# Reading the interface between a minibinder and a ferredoxin

The surface covered by the binder was a patch of loops, bordered by helix and strand residues, on a ferredoxin from Lactobacillales. It offered nonpolar side chains, exposed backbone and a few charged groups.

Target sequence: MLCKIIPNKCIACGLCQIKAPNIFDYHDNGIVLFAKTAEEAITIPDDVPEDILEAYKACPTRAIILEK

Starting binder, 89 residues: SMSVDEFIELIIRIFQKFINKLPSASKKVRKKFRKNAMEAAEEFADILQAFEEGESDEKSIEKLAKALRKFLKKQGKIEEFKDVVKEVQ

The predicted pose of the binder on its target:
């Protein structure tokens, strides 16, 4: 399954990085990044890790996408 | 009438205007924005949870607008966005 980020929907709040600090990071302006790649998508287990799920739920603008 | 999704798009546009100005801003201004943005996002997430549990678009937008106005006031920019916020009340 894929975890995608959409920077243009991000409001730079930092909640995703707080929930999943090993997965998400942010630019100097606060816009979301993945910590370990410059890509805007990563492959994750179909049984979504709890930290990623909490980051996904916390994002009020749906800048994090979980899709198969 | 406006849907919750349409109002969230408005929130994104407003926040992106602040974000676009941050590269030229001081460290103090960036820290203030981050603190206020995090507080607003937590309020938005709670409101959207209630919306997903069955609250109407109208009630949800009213609460989102109040949270957005609170953020804009803390940023000292309520006058700059007054017309936009007023239209959705």
């Amino acid at each position: 399954m894929l975890c995608k980020i959409i920077p243009n929907k991000c409001i730079a709040c930092g909640l995703c990085q707080i929930k999943a600090p090993n997965i998400f990071d942010y630019h100097d302006n606060g816009i979301v990044l993945f910590a370990k790649t410059a890509e805007e998508a990563i492959t994750i287990p179909d049984d979504v890790p709890e930290d990623i799920l909490e980051a996904y739920k916390a994002c009020p603008t749906r800048a994090i996408i979980l899709e198969k | 009438s406006m849907s919750v999704d349409e109002f969230i798009e408005l929130i994104i546009r407003i926040f992106q205007k602040f974000i676009n100005k941050l590269p030229s801003a001081s460290k103090k201004v960036r820290k203030k924005f981050r603190k206020n943005a995090m507080e607003a996002a937590e309020e938005f997430a709670d409101i959207l949870q209630a919306f997903e549990e069955g609250e109407s678009d109208e009630k949800s937008i009213e609460k989102l607008a109040k949270a957005l106005r609170k953020f804009l006031k803390k940023q000292g920019k309520i006058e700059e966005f007054k017309d936009v916020v007023k239209e959705v009340q």

The binder's first helix lay against target Lys9, Ile11, Asn29 and Thr61, while its second covered target Cys13, Leu15, Tyr26 and Pro60. All structures and changes in binding described here were computed, not measured. Every mutation was made in the binder, and each mutant was compared with the baseline, the best design up to that point.

## Ile12Arg + Leu22Phe + Glu42Pro

This mutant was predicted to be highly detrimental to binding. In the first helix, Ile12 had rested on target Lys9 and Thr61, whereas arginine met target Ile11. Phe22 lost leucine's contact with target Asn29, and Pro42 lost glutamate's with target Leu15. The binder shifted and shed further contacts. Proline may have distorted the second helix, but its effect could not be separated from the others.

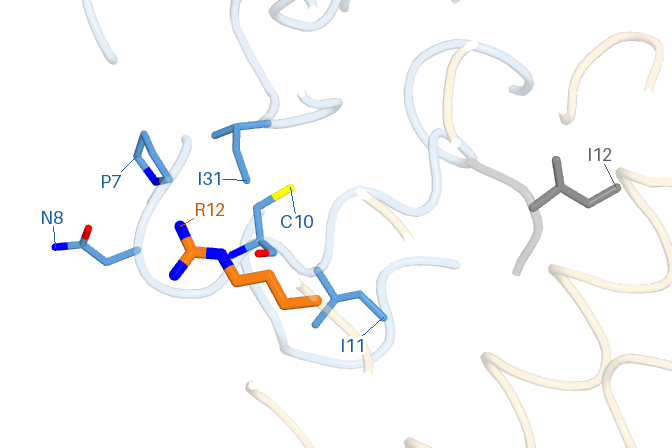
Ile12Arg near target Cys10 and Ile11, with the old binder laid onto the new pose; the old side chain is gray, the new one orange and target residues blue. Each close-up shows one of several predicted models, with close polar atoms joined by dashes; the discussion ignores those that don't recur across predictions.

## Ala37Met + Ala45Leu

With these second-helix mutations, the computed verdict was impaired binding. Both alanines had only grazed the surface. Met37 now leaned on target Ile11 and Cys13, and Leu45 on target Ala58 and Pro60, but binder Gln16, Phe33 and Glu42 each lost a contact. The added bulk may have propped other parts of the interface apart.

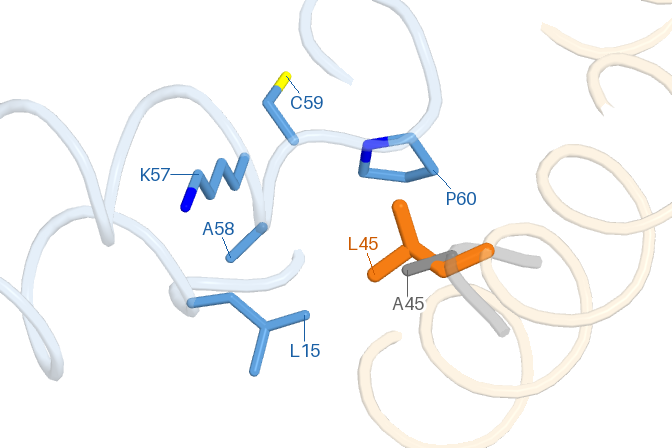
Ala45Leu beside target Ala58 and Pro60.

## Ile12Ser + Phe33Ile + Met38Lys

This combination gave a large loss of predicted affinity. Ser12 hydrogen-bonded to the backbone of target Lys9 but no longer reached target Thr61. In the second helix, Ile33 lost phenylalanine's contact with target Ala12, and Lys38 replaced methionine against target Leu15 and Ile18. The new hydrogen bond probably could not repay the lost packing and a charge placed beside nonpolar residues.

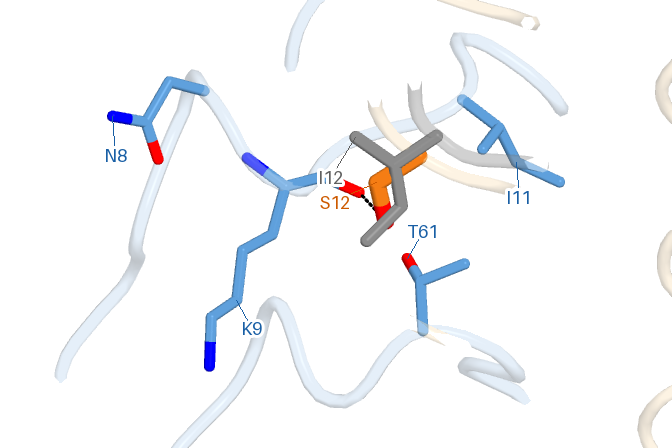
Ile12Ser with target Lys9 and Thr61.

## Gln16His + Pro23Asp + Phe44Trp

In the model, these mutations seemed to help binding, and the mutant became the baseline. Gln16, in the first helix, had hydrogen-bonded to the backbone of target Pro7 and Cys10. Histidine kept the latter bond and lay against target Asn8, as suits a side chain that is both polar and flat.

Asp23, in a loop, brushed target Asn29, where proline had made no lasting contact. In the second helix, Trp44 covered target Ile11 and Pro60 as phenylalanine had, and binder Ala45 settled onto target Ala58. No single mutation could be given the credit.

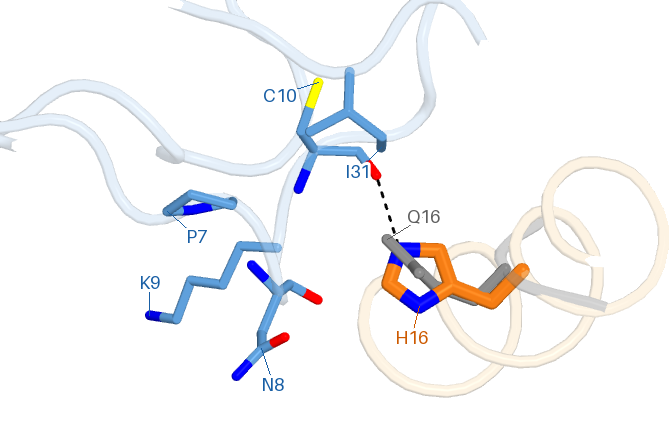
Gln16His with target Pro7, Asn8 and Cys10.

## Ile19Met + Asp23Lys + Arg34Phe

Here the predicted association was far weaker than in the baseline. Ile19, in the first helix, had nestled among target Ile11, Ala12, Asn29 and Ile31. Asp23 had skimmed target Asn29, and Arg34, in the second helix, had lain against target Tyr26. The mutant could not be placed reliably, so there were no new contacts to interpret, though losing the fit of the branched isoleucine was one plausible cause.

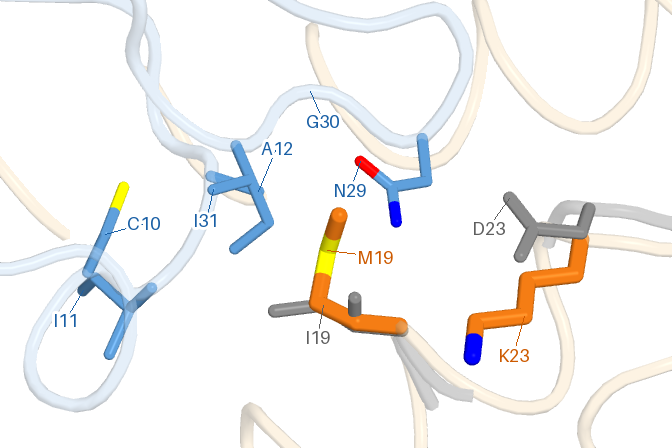
Ile19Met and Asp23Lys near target Ile11, Asn29 and Ile31, with the mutant laid onto the earlier design's pose.

## Phe15Met + Ile19Leu + Glu52Trp

With these mutations, the modelled binder appeared to hold the target less tightly. Met15, in the first helix, kept phenylalanine's contact with target Ile11. Leu19 retained target Ile11 and Ala12 but lost Asn29 and Ile31, and binder Leu22 also left target Asn29. Since leucine and isoleucine are isomers, shape may have mattered here.

In the second helix, Trp52 traded a salt bridge with target Arg62 for simple packing. A new hydrogen bond from binder Arg34 to the backbone of target Cys13 evidently did not compensate.

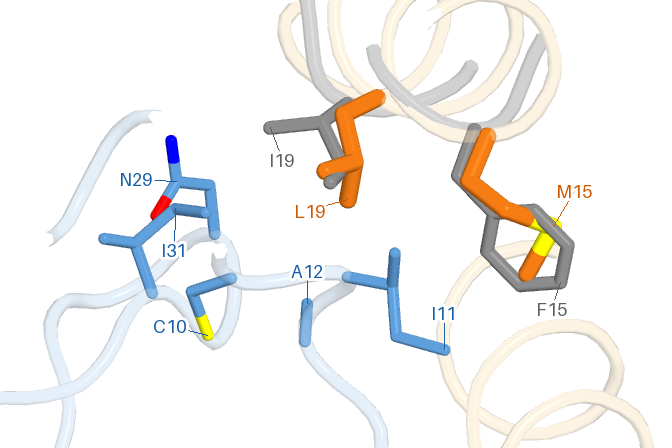
Ile19Leu and Phe15Met with target Ile11, Ala12, Asn29 and Ile31.

## Trp44Phe + Ile47Leu + Glu62Lys

This mutant was predicted to be roughly neutral for binding and was not carried forward. Phe44 touched target Ile11 and Pro60 just as tryptophan had, although binder Ala45 lost target Ala58. Binder positions 47, in the second helix, and 62, in the third, had no stable target contact before or after. The larger ring at position 44 therefore looked dispensable.

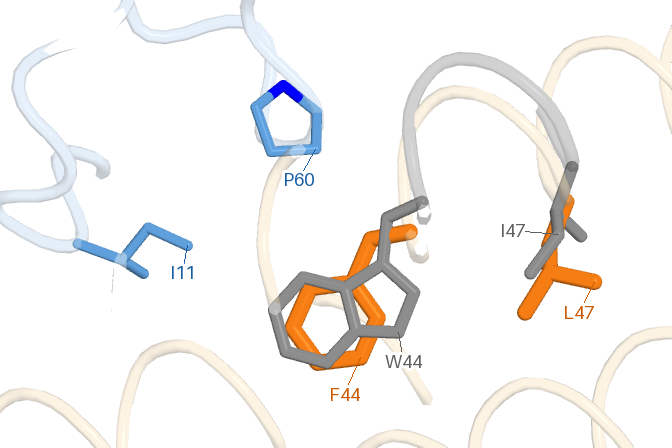
Trp44Phe and Ile47Leu with target Ile11 and Pro60.

## Ile12Met + Glu42Phe

The computed verdict on this pair was severe impairment. Met12 still met target Lys9 and Thr61, and Phe42 still met target Leu15. Nearby, however, binder Met38 lost target Cys13 and Leu15, and binder Ala41 lost target Pro60. The new side chains may have kept their partners at the cost of unseating the second helix.

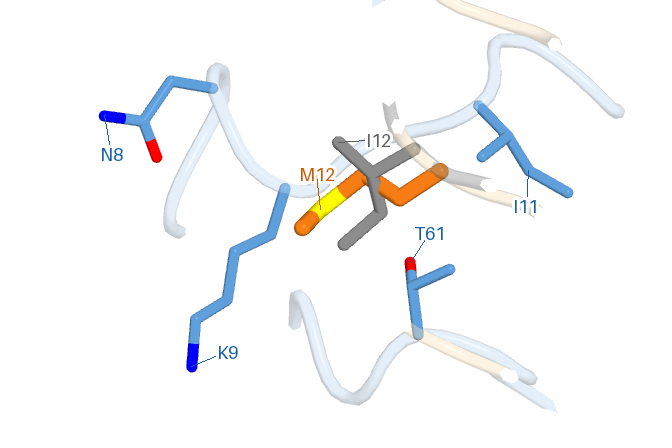
Ile12Met beside target Lys9 and Thr61.

## Phe15His + Leu48Thr

Predicted affinity fell sharply in this mutant. His15 remained on target Ile11, but presented a polar ring to a hydrocarbon side chain. In the second helix, Leu48 had pressed against target Pro60, which the shorter threonine scarcely reached. Both mutations probably left nonpolar target surface less well covered.

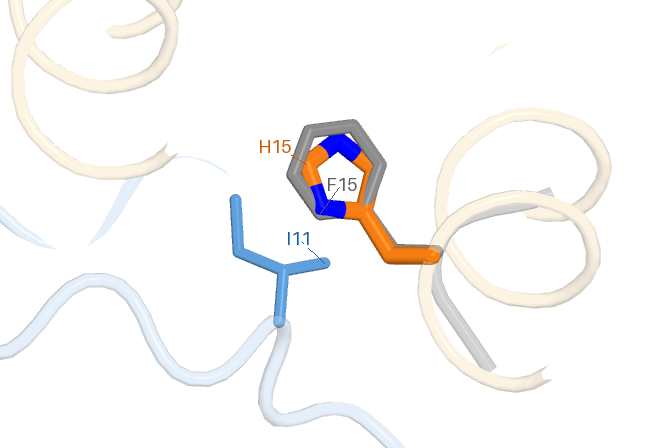
Phe15His against target Ile11.

## Phe15Tyr + Met38Tyr

These tyrosines seemed to hurt modelled binding badly. Tyr15 stayed on target Ile11, adding a hydroxyl that may have been costly to bury. Met38 had spread across target Cys13, Gly14, Leu15 and Ile18, whereas Tyr38 kept only the last two. Binder Glu42 and Ala45 also lost contacts, suggesting that a rigid ring followed this surface less well than a flexible chain.

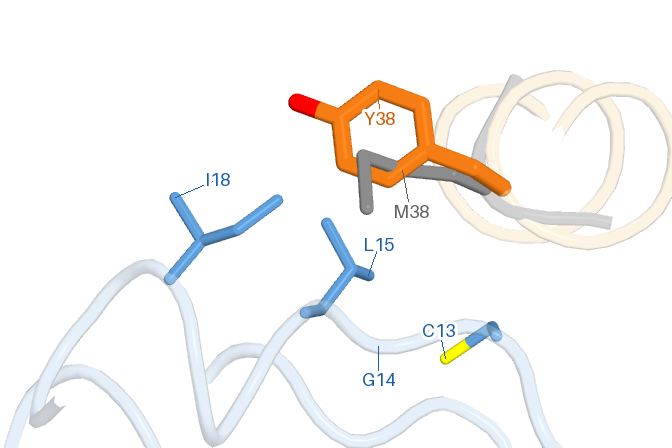
Met38Tyr with target Cys13, Gly14, Leu15 and Ile18.

## Ala41Gly + Glu52Asp + Lys59Glu

This mutant's grip was computed to be weaker than the baseline's. Ala41, in the second helix, had fitted against target Cys13, Leu15 and Pro60. Glycine hardly reached them, and binder Ala37 and Met38 lost contacts too. Asp52 preserved the salt bridge to target Arg62, while position 59, in the third helix, stayed out of steady contact. Glycine was thus the likeliest cause, since it removes a methyl group and tends to loosen helices.

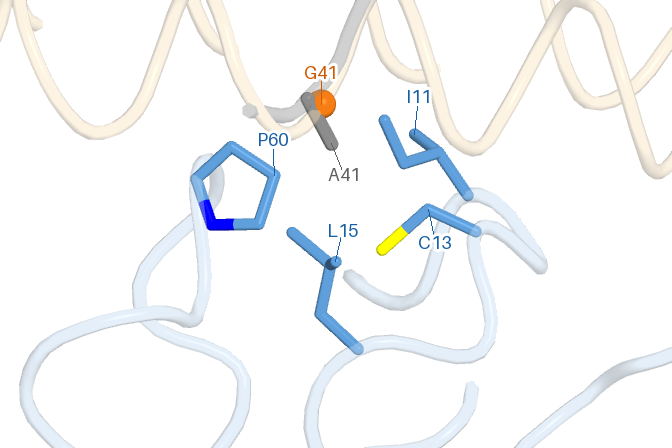
Ala41Gly among target Cys13, Leu15 and Pro60.

## Ile12Trp + Ala41Asn

With this pair, the binder appeared to bind far less tightly in the prediction. No trustworthy arrangement of the complex emerged, leaving only the old contacts as evidence. Ile12 had fitted against target Lys9 and Thr61, and Ala41 against target Cys13, Leu15 and Pro60. Either site may have lacked room for its larger replacement.

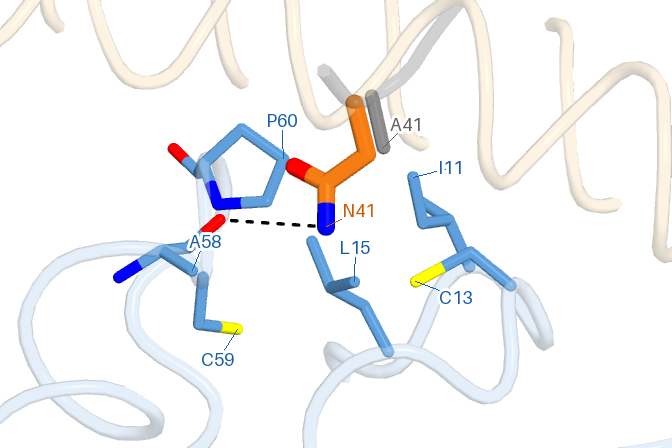
Ala41Asn with target Cys13, Leu15 and Pro60.

## Ala37Thr + Trp44Phe

These mutations were predicted to benefit binding, and both entered the baseline. Thr37 sat on target Cys13, as alanine had. Phe44 kept target Ile11 but not Pro60, and binder Met38 and Ala45 lost some contacts, so the contacts did not explain the gain. Because Trp44Phe had appeared in a neutral mutant, threonine was the likelier contributor, perhaps through a snugger fit, but it was never tested alone.

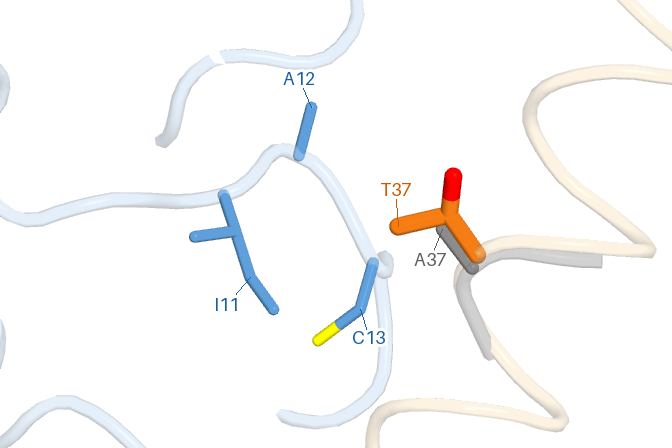
Ala37Thr beside target Ile11, Ala12 and Cys13.

## Ile8Leu + Arg30Glu + Arg34Glu

For this mutant, the computed verdict was greatly impaired binding. Ile8, in the first helix, had rested on target Thr61. In the second, Arg30 had just reached target Asp28, and Arg34 had lain on target Tyr26. The new complex was too uncertain to read. Two positive-to-negative swaps may have repelled this acidic target, although a cost from Leu8 could not be excluded.

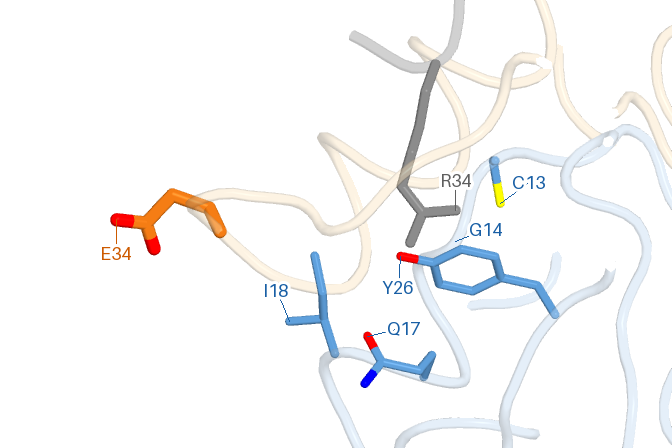
Arg34Glu near target Ile18 and Tyr26, with the mutant laid onto the earlier design's pose.

## Thr37Ala + Ile47Leu + Gln49Asn

This set brought a loss of predicted affinity. Ala37 still touched target Cys13, and second-helix positions 47 and 49 had no lasting target contact in either form. The contacts gave no explanation, but the outcome agreed with a preference for threonine at position 37.

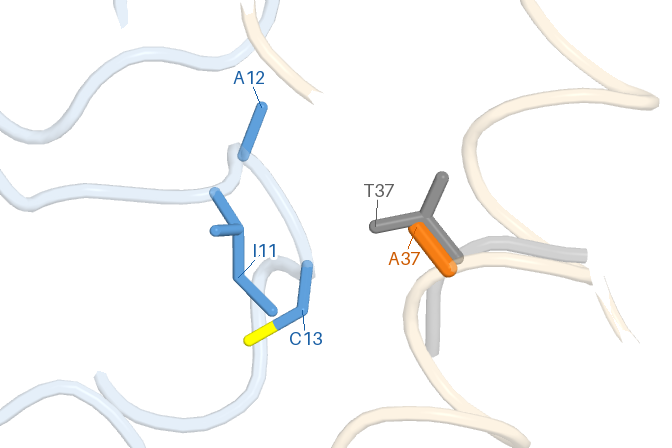
Thr37Ala with target Ile11, Ala12 and Cys13.

## Thr37Ala + Ala41Gly + Glu58Asp

These mutations seemed to hurt binding in the model. Thr37 had rested on target Cys13, and Ala41 on target Cys13 and Pro60, but their smaller replacements made only glancing contact. Binder Met38 lost target Leu15, while binder Phe33 gained target Ala12. Position 58, in the binder's third helix, had no steady partner either way. Trimming neighbouring helical turns probably left the interface underfilled.

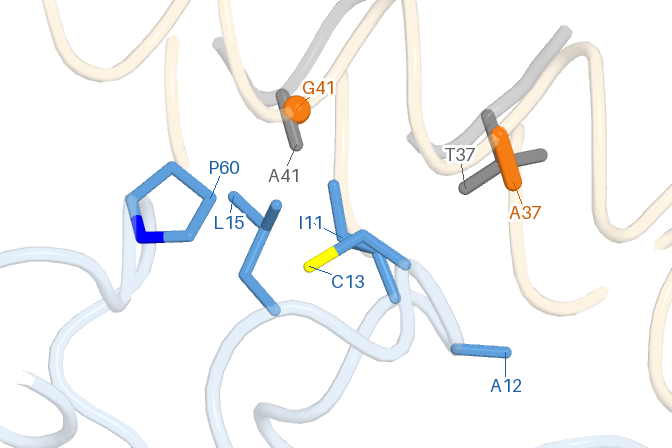
Ala41Gly and Thr37Ala with target Cys13, Leu15 and Pro60.

## The final design and what the predictions favored

The best design overall was the Ala37Thr + Trp44Phe mutant. With position 44 restored, it differed from the start by Gln16His + Pro23Asp + Ala37Thr. It was predicted to bind far better than the start, and its interface was modelled with confidence.

Final sequence: SMSVDEFIELIIRIFHKFINKLDSASKKVRKKFRKNTMEAAEEFADILQAFEEGESDEKSIEKLAKALRKFLKKQGKIEEFKDVVKEVQ

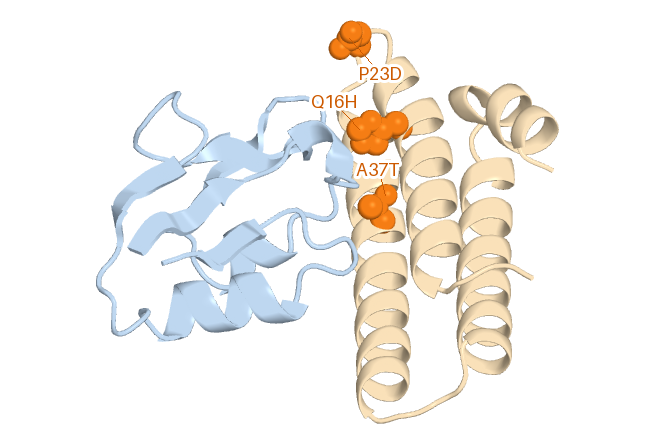
The whole final complex, with the target pale blue, the binder pale orange and side chains that differ from the start as orange spheres.

On the binder's first helix, the predictions favored nonpolar side chains of particular shapes: isoleucines at 8 and 12 over target Thr61, phenylalanine at 15 on target Ile11, isoleucine at 19 reaching target Ile31, and leucine at 22 on target Asn29. Histidine at 16 supplied a hydrogen bond to the backbone of target Cys10.

On the second helix, they favored small residues facing target Cys13, namely threonine at 37 and alanine at 41. Around these sat Arg34 on target Tyr26, flexible Met38 on target Leu15 and Ile18, Glu42 on target Leu15, and Leu48 on target Pro60. Position 44 accepted phenylalanine or tryptophan against target Ile11.

The predictions disfavored mutants that replaced Ile12 or Ile19, put polar groups at 15 or 38, shrank or enlarged Ala41, introduced proline into the second helix, or made positions 30 and 34 acidic. Because mutations always came in groups, each of these preferences remained an inference.